Reshaping a minibinder against PYL4

We start with a helical minibinder of 77 residues, lying against a helix and the neighbouring loops of PYL4, an abscisic acid receptor from Arabidopsis thaliana. Every structure and binding outcome here is computed, not measured.

The target: MLAVHRPSSAVSDGDSVQIPMMIASFQKRFPSLSRDSTAARFHTHEVGPNQCCSAVIQEISAPISTVWSVVRRFDNPQAYKHFLKSCSVIGGDGDNVGSLRQVHVVSGLPAASSTERLDILDDERHVISFSVVGGDHRLSNYRSVTTLHPSPISGTVVVESYVVDVPPGNTKEETCDFVDVIVRCNLQSLAKIAENTAAESKKKMSL

The starting binder: DFEKRMLGALNFVAKQYGLSDKITEDMRAVIADEDATLLEKAAKIQELFEKYGKSPSAKWNTGLFVTRYVKQAEANQ

The two are predicted to dock like this:
């Protein structure tokens, strides 16, 4: 019988709208993120009933090209990601969609490694996206999108959104609370690196 | 609401290490202490992870807690 019913309690529409509402709030704070911009297009996720999603915004006082030069390196996420020990490209060239990286996590975390696939690398729109496809960790089916946008004050706004499975025994709230802390940490590190680079370039040019 | 979100992140880690649910109650008390400074709260959270789990993650979790608190306080200025 092909008329098998789906439980009505498995409605995921509420979860699937969380990112658009967060992007709209970000757009009010940062008008350069208008609703017809890259942010709205790339940060809409399909969210399953046992998944959670969230987005983080970070303002960086550096040119978009400076920030992008760090973020775009699929083969070198440890340049700004706080909890990575190392990264190896294990499939493809690391610069094309479908490339695979294996990252190793610093000791003392409840994870050892992650295998990740490059899904989007768009240098013109400043969009990078990857999916976790394997590894020794608890964040199954993690997918993220990071976009950069110019700020009116000669800087950059970074938006990073994600979707991830809720592990057995955890709530959606706990899972996204944890991932949000990790994403914020990484984006704060990125801001520090990019702002330092921009400050050094400014000194060099004024000599 | 910031404190609630930080407790959620710490609970996620505690559950992933299989720590006793009692750590959650103790962390809630630490976070809710209006008389404690951010640095004092961070030190007490680190002690709880050493008490319940005796793992290197206590230092990692303290770093995340302090960083999150500092950035949130700066954003509210």
């Amino acid at each position: 019988m092909l008329a098998v019913h789906r439980p009505s309690s498995a409605v995921s529409d509420g979860d699937s709208v969380q990112i658009p509402m967060m992007i709209a709030s970000f757009q009010k704070r940062f008008p350069s993120l208008s609703r017809d911009s890259t942010a709205a297009r790339f940060h809409t996720h399909e969210v399953g009933p046992n998944q959670c999603c969230s987005a983080v915004i970070q303002e960086i006082s550096a040119p978009i090209s400076t920030v992008w030069s760090v973020v775009r390196r699929f083969d070198n996420p440890q340049a700004y990601k706080h909890f990575l020990k190392s990264c190896s490209v294990i499939g493809g060239d690391g610069d094309n969609v479908g490339s695979l990286r294996q990252v190793h996590v610093v000791s003392g975390l409840p994870a050892a490694s992650s295998t990740e696939r490059l899904d989007i690398l768009d240098d013109e729109r400043h969009v990078i996206s990857f999916s976790v496809v394997g590894g020794d960790h608890r964040l199954s089916n993690y997918r993220s999108v990071t976009t950069l946008h110019p700020s009116p004050i000669s800087g950059t706004v970074v938006v990073e959104s994600y979707v991830v499975d809720v592990p057995p025994g955890n709530t959606k709230e706990e899972t996204c609370d944890f991932v949000d802390v990790i994403v914020r940490c990484n984006l704060q590190s990125l801001a520090k690196i990019a702002e330092n680079t921009a400050a050094e370039s400014k000194k060099k040019m004024s000599l | 609401d910031f404190e609630k979100r930080m407790l959620g992140a710490l609970n996620f880690v505690a559950k992933q290490y299989g720590l006793s649910d009692k750590i959650t109650e103790d962390m809630r008390a630490v976070i809710a202490d209006e008389d404690a400074t951010l640095l004092e709260k961070a030190a007490k959270i680190q002690e709880l992870f050493e008490k319940y789990g005796k793992s290197p993650s206590a230092k990692w979790n303290t770093g995340l807690f302090v960083t999150r608190y500092v950035k949130q306080a700066e954003a509210n200025q």

The binder's first helix makes most of the contacts. Its F12 nestles among target L139, P167, N170, E174, T175 and F178, and its A9 and V13 also meet F178. Binder K4 and K15 form salt bridges with target E173 and E174, while binder Q16 hydrogen-bonds to target N170. Binder Y17 and, from the fourth helix, W60 rest on target L109. Each mutant is built on the best design so far, the incumbent, and every swap is in the binder.

1. We begin with L64->F and K71->T, at fourth-helix positions with no steady hold on the target. Introduced into this binder, the pair is a neutral change for predicted binding, so we keep the starting design. F64 reaches target H82 and F83, while T71 stays free. Extra contact with that loop is apparently not enough.

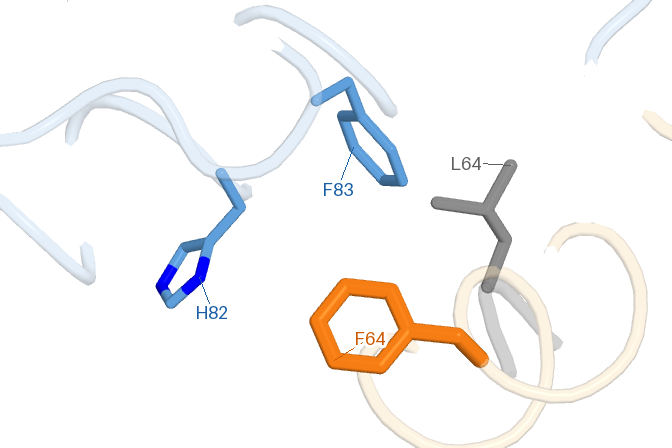
L64->F beside target H82 and F83, with the old binder laid onto the new pose, the old side chain gray, the new one orange and target residues blue. These views use one predicted model apiece and draw its polar contacts as dashes; the text goes by what most predictions agree on, which may be fewer bonds.

2. Next come R5->H and K15->Y. R5 lies against target D177, and K15 pairs with target E174 and hydrogen-bonds to the G169 backbone. According to the prediction, these swaps make the binder worse at holding the target, and both are dropped. H5 hydrogen-bonds to D177, and Y15 leans on target G169 and N170 without the salt bridge. Removing positive charges beside an acidic patch may be the cost, though we cannot separate the swaps.

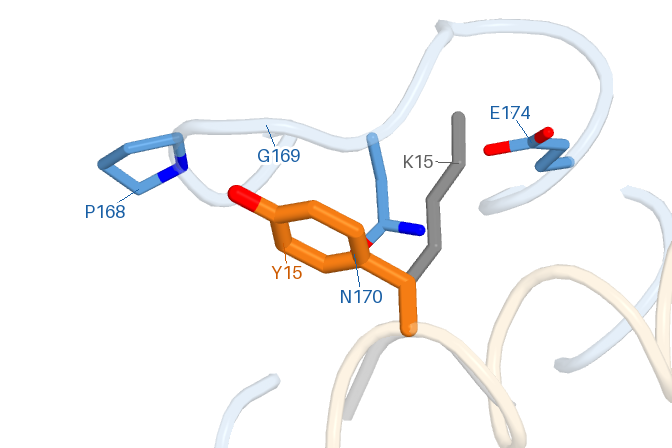
K15->Y with target P168, G169, N170 and E174.

3. Now take A9->F and N11->D. A9 sits against target D177 and F178, and N11 against target E174. Predicted binding goes down sharply, and the incumbent stays. The mutant cannot be placed reliably, so we have only chemistry to go on: phenylalanine may not fit the alanine's space, and aspartate may repel E174.

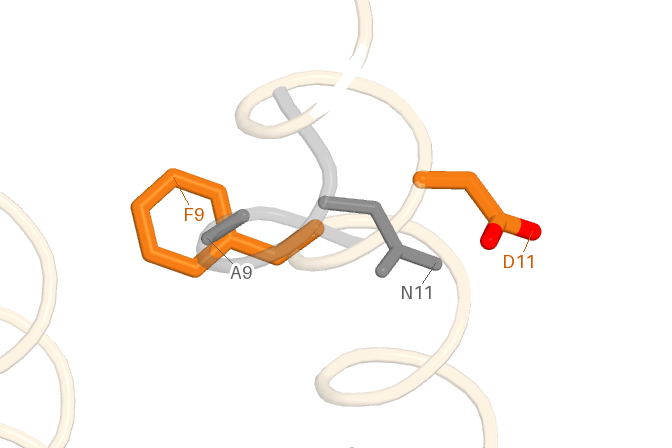
A9->F and N11->D, old binder overlaid on the new pose, with no target residue near enough to draw.

4. This mutant carries S57->K and R68->K. S57 grazes target G108, and R68 has no regular partner. Against the target, the swaps make for an essentially unchanged binder in the prediction, and neither is kept. K68 hydrogen-bonds to target H82 and touches F83, while K57 finds nothing. Binder K15 loses its bond to target G169, so gains and losses may cancel.

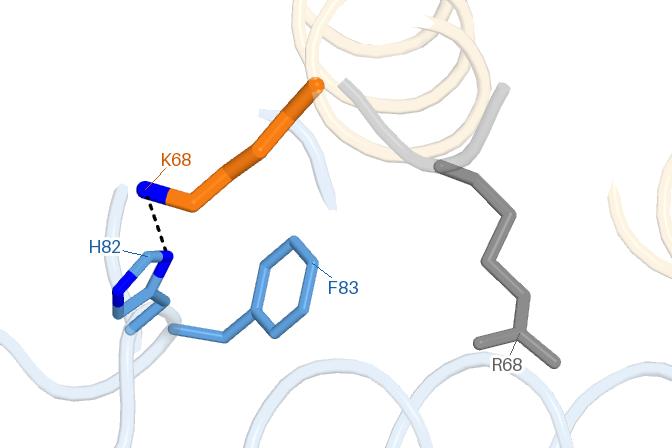
R68->K with target H82 and F83, old binder overlaid on the new pose.

5. S57->K returns, now with T24->K. The serine brushes target G108, while T24, in the second helix, makes no lasting contact. The mutant is predicted to be on par with the incumbent, which stays. Neither lysine engages the target, which probably explains the indifference.

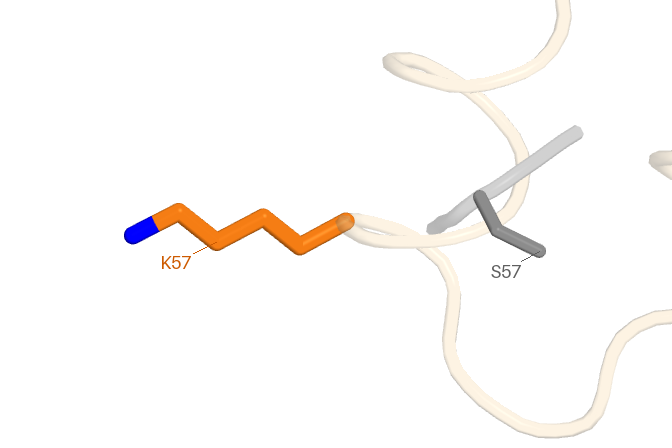
S57->K, old binder overlaid on the new pose, with no target residue within drawing range.

6. Here T24->K joins W60->F and R68->Q. Of the old residues, only W60 has a steady partner, target L109. The combination is neutral for computed binding and is set aside. K24 forms a salt bridge with target E174 as binder K15 loses its own, Q68 meets target C185, and F60 just skims target S107. This looks like an even trade.

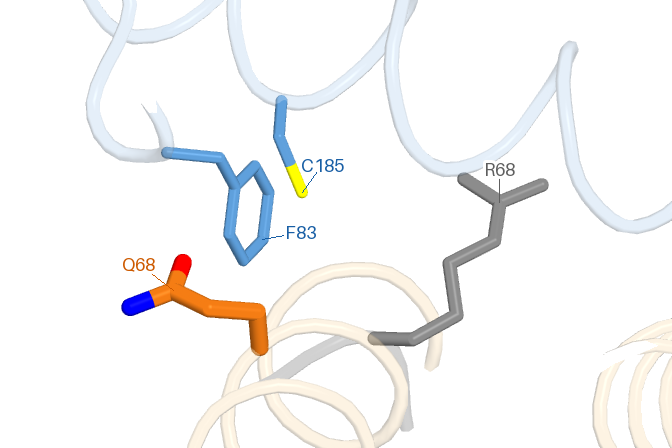
R68->Q with target F83 and C185, old binder overlaid on the new pose.

7. Consider K59->R with W60->Y. K59 holds nothing on the target, and W60 rests on target L109. The prediction makes this binder no better or worse at holding on, so the incumbent remains. R59 stays free and Y60 only grazes target S107. A new hydrogen bond from binder N61 to the target's G108 backbone may offset the lost packing.

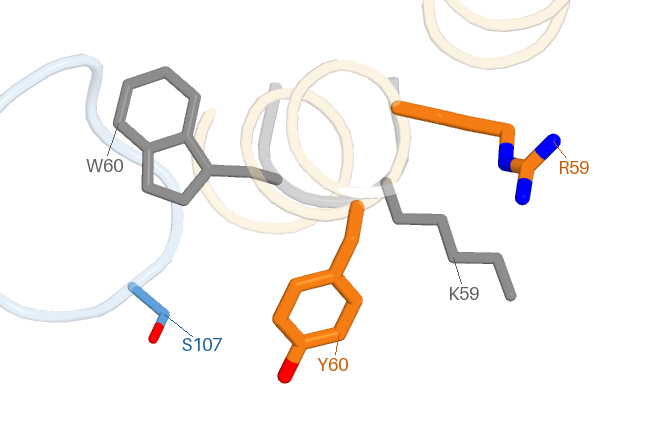
W60->Y and K59->R with target S107, old binder overlaid on the new pose.

8. Now W60->F, again replacing the tryptophan on target L109, comes with I45->F, at a third-helix position outside the interface. Predicted binding goes up slightly, and this becomes the incumbent. F60 lies against target L109 and P110, binder N61 makes a backbone hydrogen bond with target G108, and F45 has no target partner. W60->F brought no gain in mutant 6, so its company may matter, perhaps through F45 adjusting how the helices pack.

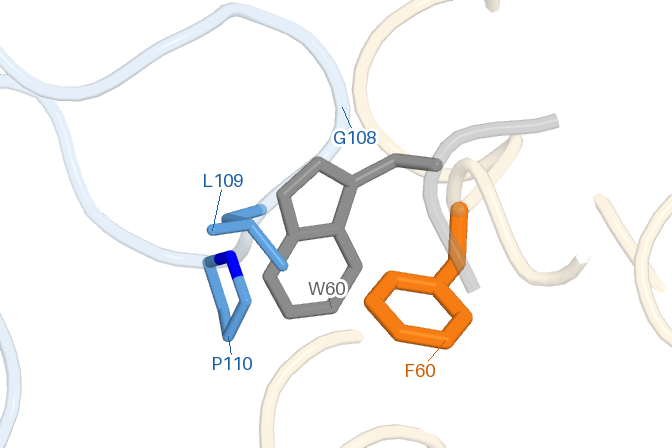
W60->F with target G108, L109 and P110, old binder overlaid on the new pose.

9. We turn to R5->K and F65->W. In the incumbent, R5 touches target D177 near the like-charged R184, and F65 meets target F83, F178, V181 and I182. The swaps make for a binder of much the same predicted strength and are not adopted. K5 forms salt bridges with target D177 and D180. W65 keeps F83 and V181 and adds target L109, but leaves F178 and I182. Better charge pairing may be balanced by a poorer hydrophobic fit.

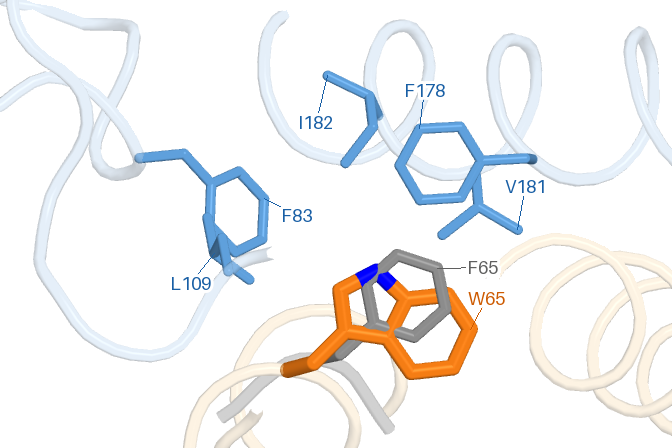
F65->W with target F83, L109, F178, V181 and I182.

10. M27->A and L39->A sit in the second and third helices, where neither old residue steadily touches the target. The mutant is expected to bind more loosely than the incumbent and is discarded. The alanines make no contact either, but the binder shifts and its F12 loses target L139. The larger side chains plausibly support the fold that presents the binding face.

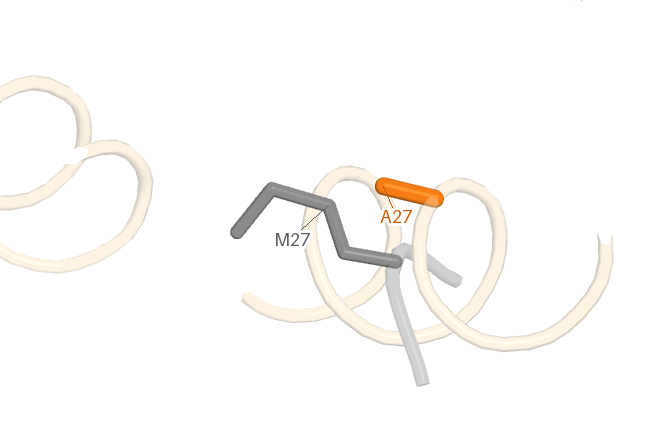
M27->A, with no target residue close enough to show.

11. Next are F60->Y and Y69->M. F60 contacts target L109 and P110, and Y69 contacts target V181 and R184. Together they are a neutral change for modelled binding, and the incumbent stands. Y60 loses steady contact and M69 keeps only V181. Binder R5 gains a salt bridge with target D177, which may compensate.

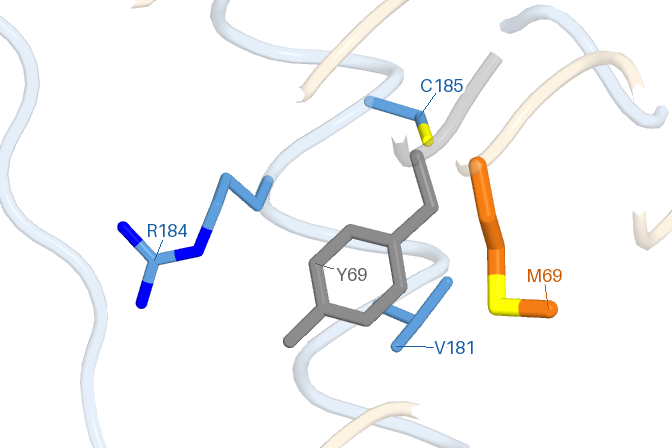
Y69->M with target V181, R184 and C185.

12. Now we have R68->Q and K71->N. In this incumbent, R68 lies on target H82 and F83 and hydrogen-bonds to the H82 backbone, while K71 is unengaged. According to the prediction, the pair makes the binder better at holding the target, and both are carried forward. The pose shifts, with Q68 lying against target V181 and C185 and hydrogen-bonding to R184 and Q188. N71 also bonds to Q188. Neutral amides probably suit this stretch, near a target arginine, better than positive charges do, but neither swap is tested alone.

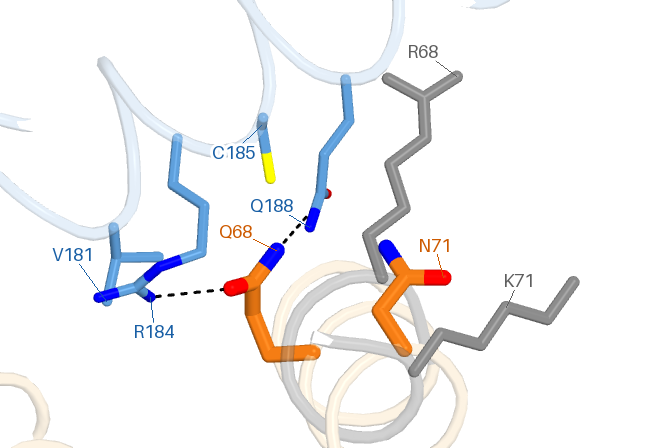
R68->Q and K71->N with target V181, R184, C185 and Q188, old binder overlaid on the new pose.

13. Take Q16->L with L64->Y. Q16 hydrogen-bonds to target R138, P168 and N170, and L64 now touches target F83, V181 and C185. Computed binding falls steeply, so neither is kept. L16 retains the backbone bond to R138 but loses those to P168 and N170. Y64 reaches among target F83, L109, F178, V181 and I182, bonding to the F178 backbone, and the binder moves. Lost loop bonds, a bulky tyrosine displacing the binder, or both could be responsible.

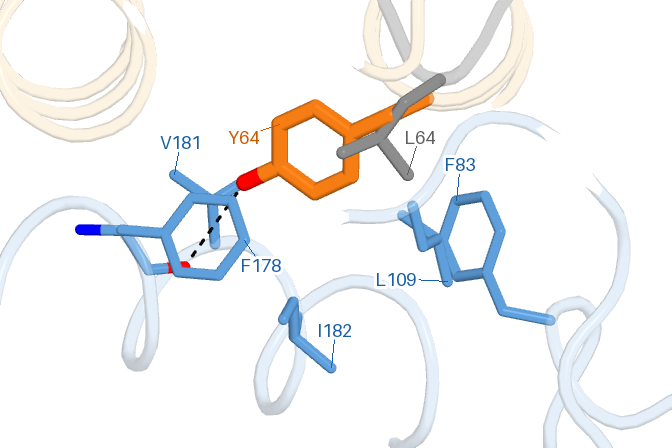
L64->Y with target F83, L109, F178, V181 and I182, old binder overlaid on the new pose.

14. This mutant combines G8->Y and F12->T. G8 skims target E174 and D177, while F12 sits among target P110, P167, N170, E174, T175 and F178. The swaps make for a far worse binder in the prediction and are dropped. No trustworthy pose emerges. Threonine probably leaves the ring's space unfilled, and tyrosine may crowd the target helix.

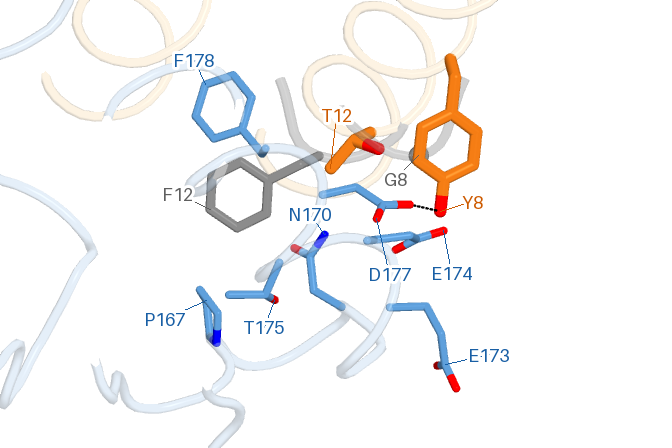
F12->T and G8->Y with target P167, N170, E173, E174, T175, D177 and F178.

15. Here come K4->Y, N61->I and A75->I. K4 has a salt bridge with target E173, N61 brushes target G108, and A75 is free. The mutant is predicted to bind more tightly than the incumbent and replaces it. Yet Y4 only grazes target D177, I75 only grazes target R184 and Q188, and I61 has no steady partner, so these contacts do not explain the gain. It may be indirect, since binder F2 now meets R184 and binder R5 and A9 meet target V181.

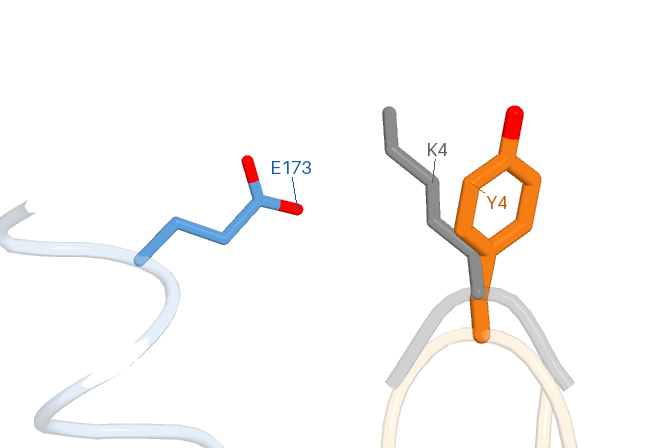
K4->Y with target E173.

16. Next we have G8->N, F60->V and Q72->Y. G8 lightly touches target E174 and D177, F60 now sits among target F83, L109, F178 and I182, and Q72 hydrogen-bonds to target R184. The set is neutral for predicted binding and is not retained. N8 hydrogen-bonds to D177, V60 contacts target F83, G108 and L109, and Y72 meets target M1. New polar bonds may make up for the valine's shorter reach.

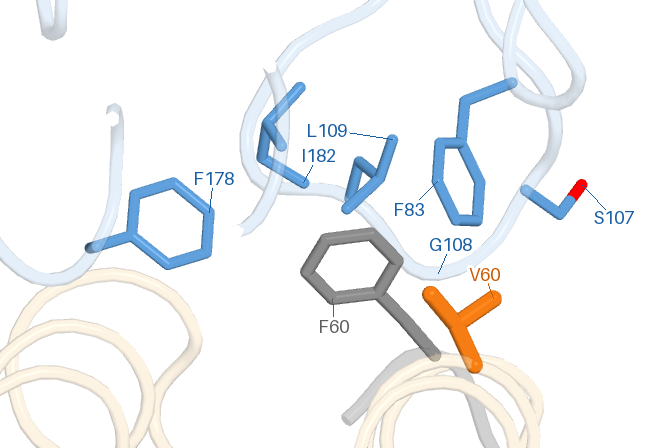
F60->V with target F83, S107, G108, L109, F178 and I182.

17. Consider Y17->Q, V66->I and Q68->A. Y17 rests on target P110, V66 has no partner, and Q68 engages target V181, R184, C185 and Q188. The prediction leaves the binder no better or worse at holding the target, and the incumbent stays. Q17 hydrogen-bonds to the backbone of target G108 and L109, while I66 and A68 make no steady contact. Either those loop bonds compensate, or Q68 matters less than its contacts suggest.

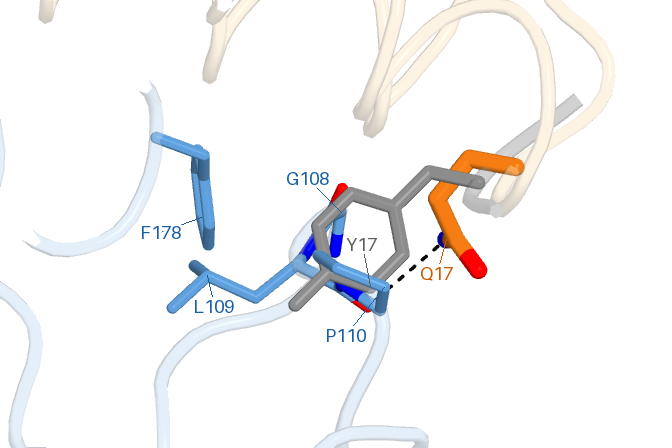
Y17->Q with target G108, L109, P110 and F178.

18. Now take K15->L and Q16->V. K15 lies along target G169 and N170, and Q16 hydrogen-bonds to target R138, P168 and N170. Modelled binding goes down, and neither swap is kept. L15 preserves the lysine's contacts. V16 keeps the backbone bond to R138 and touches target P167, but loses the bonds to P168 and N170. As in mutant 13, the missing amide is a likely cause.

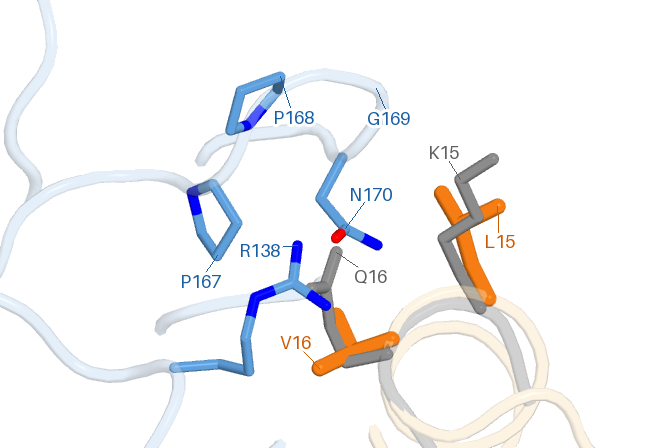
Q16->V and K15->L with target R138, P167, P168, G169 and N170.

The best design overall is mutant 15, which carries K4->Y, I45->F, W60->F, N61->I, R68->Q, K71->N and A75->I. It is predicted to bind far better than the start, with a confidently modelled interface.

Its sequence: DFEYRMLGALNFVAKQYGLSDKITEDMRAVIADEDATLLEKAAKFQELFEKYGKSPSAKFITGLFVTQYVNQAEINQ

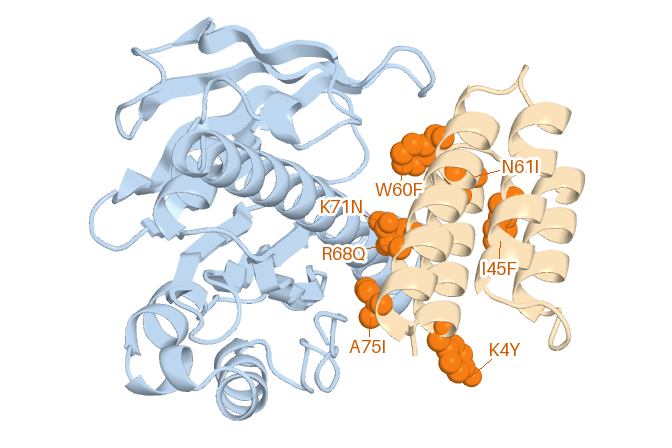
The final complex, with the target pale blue, the binder pale orange and side chains that differ from the start as orange spheres.

So what does PYL4 want? Since the swaps came in groups, the lessons for single positions are inferences. On the binder's first helix, the predictions favor a small residue at 9 against target F178 and V181, an aromatic ring at 12 between the target's helix and its P167 loop, and a glutamine at 16 to hydrogen-bond with that loop. Position 17 appears to accept tyrosine or glutamine.

On the fourth helix, they favor hydrophobic side chains at 60 and 64, facing the patch around target F83, L109 and I182, with some freedom of size at 60. They also favor neutral amides at 68 and 71 near target R184, Q188 and K192, although alanine at 68 is tolerated in one combination.

The predictions argue against combinations that put bulk at 9 and an acid at 11, shrink 12 while putting a ring at 8, make 16 hydrophobic, or remove the positive charges at both 5 and 15. They also favor keeping large hydrophobic residues at 27 and 39, even though neither steadily touches the target.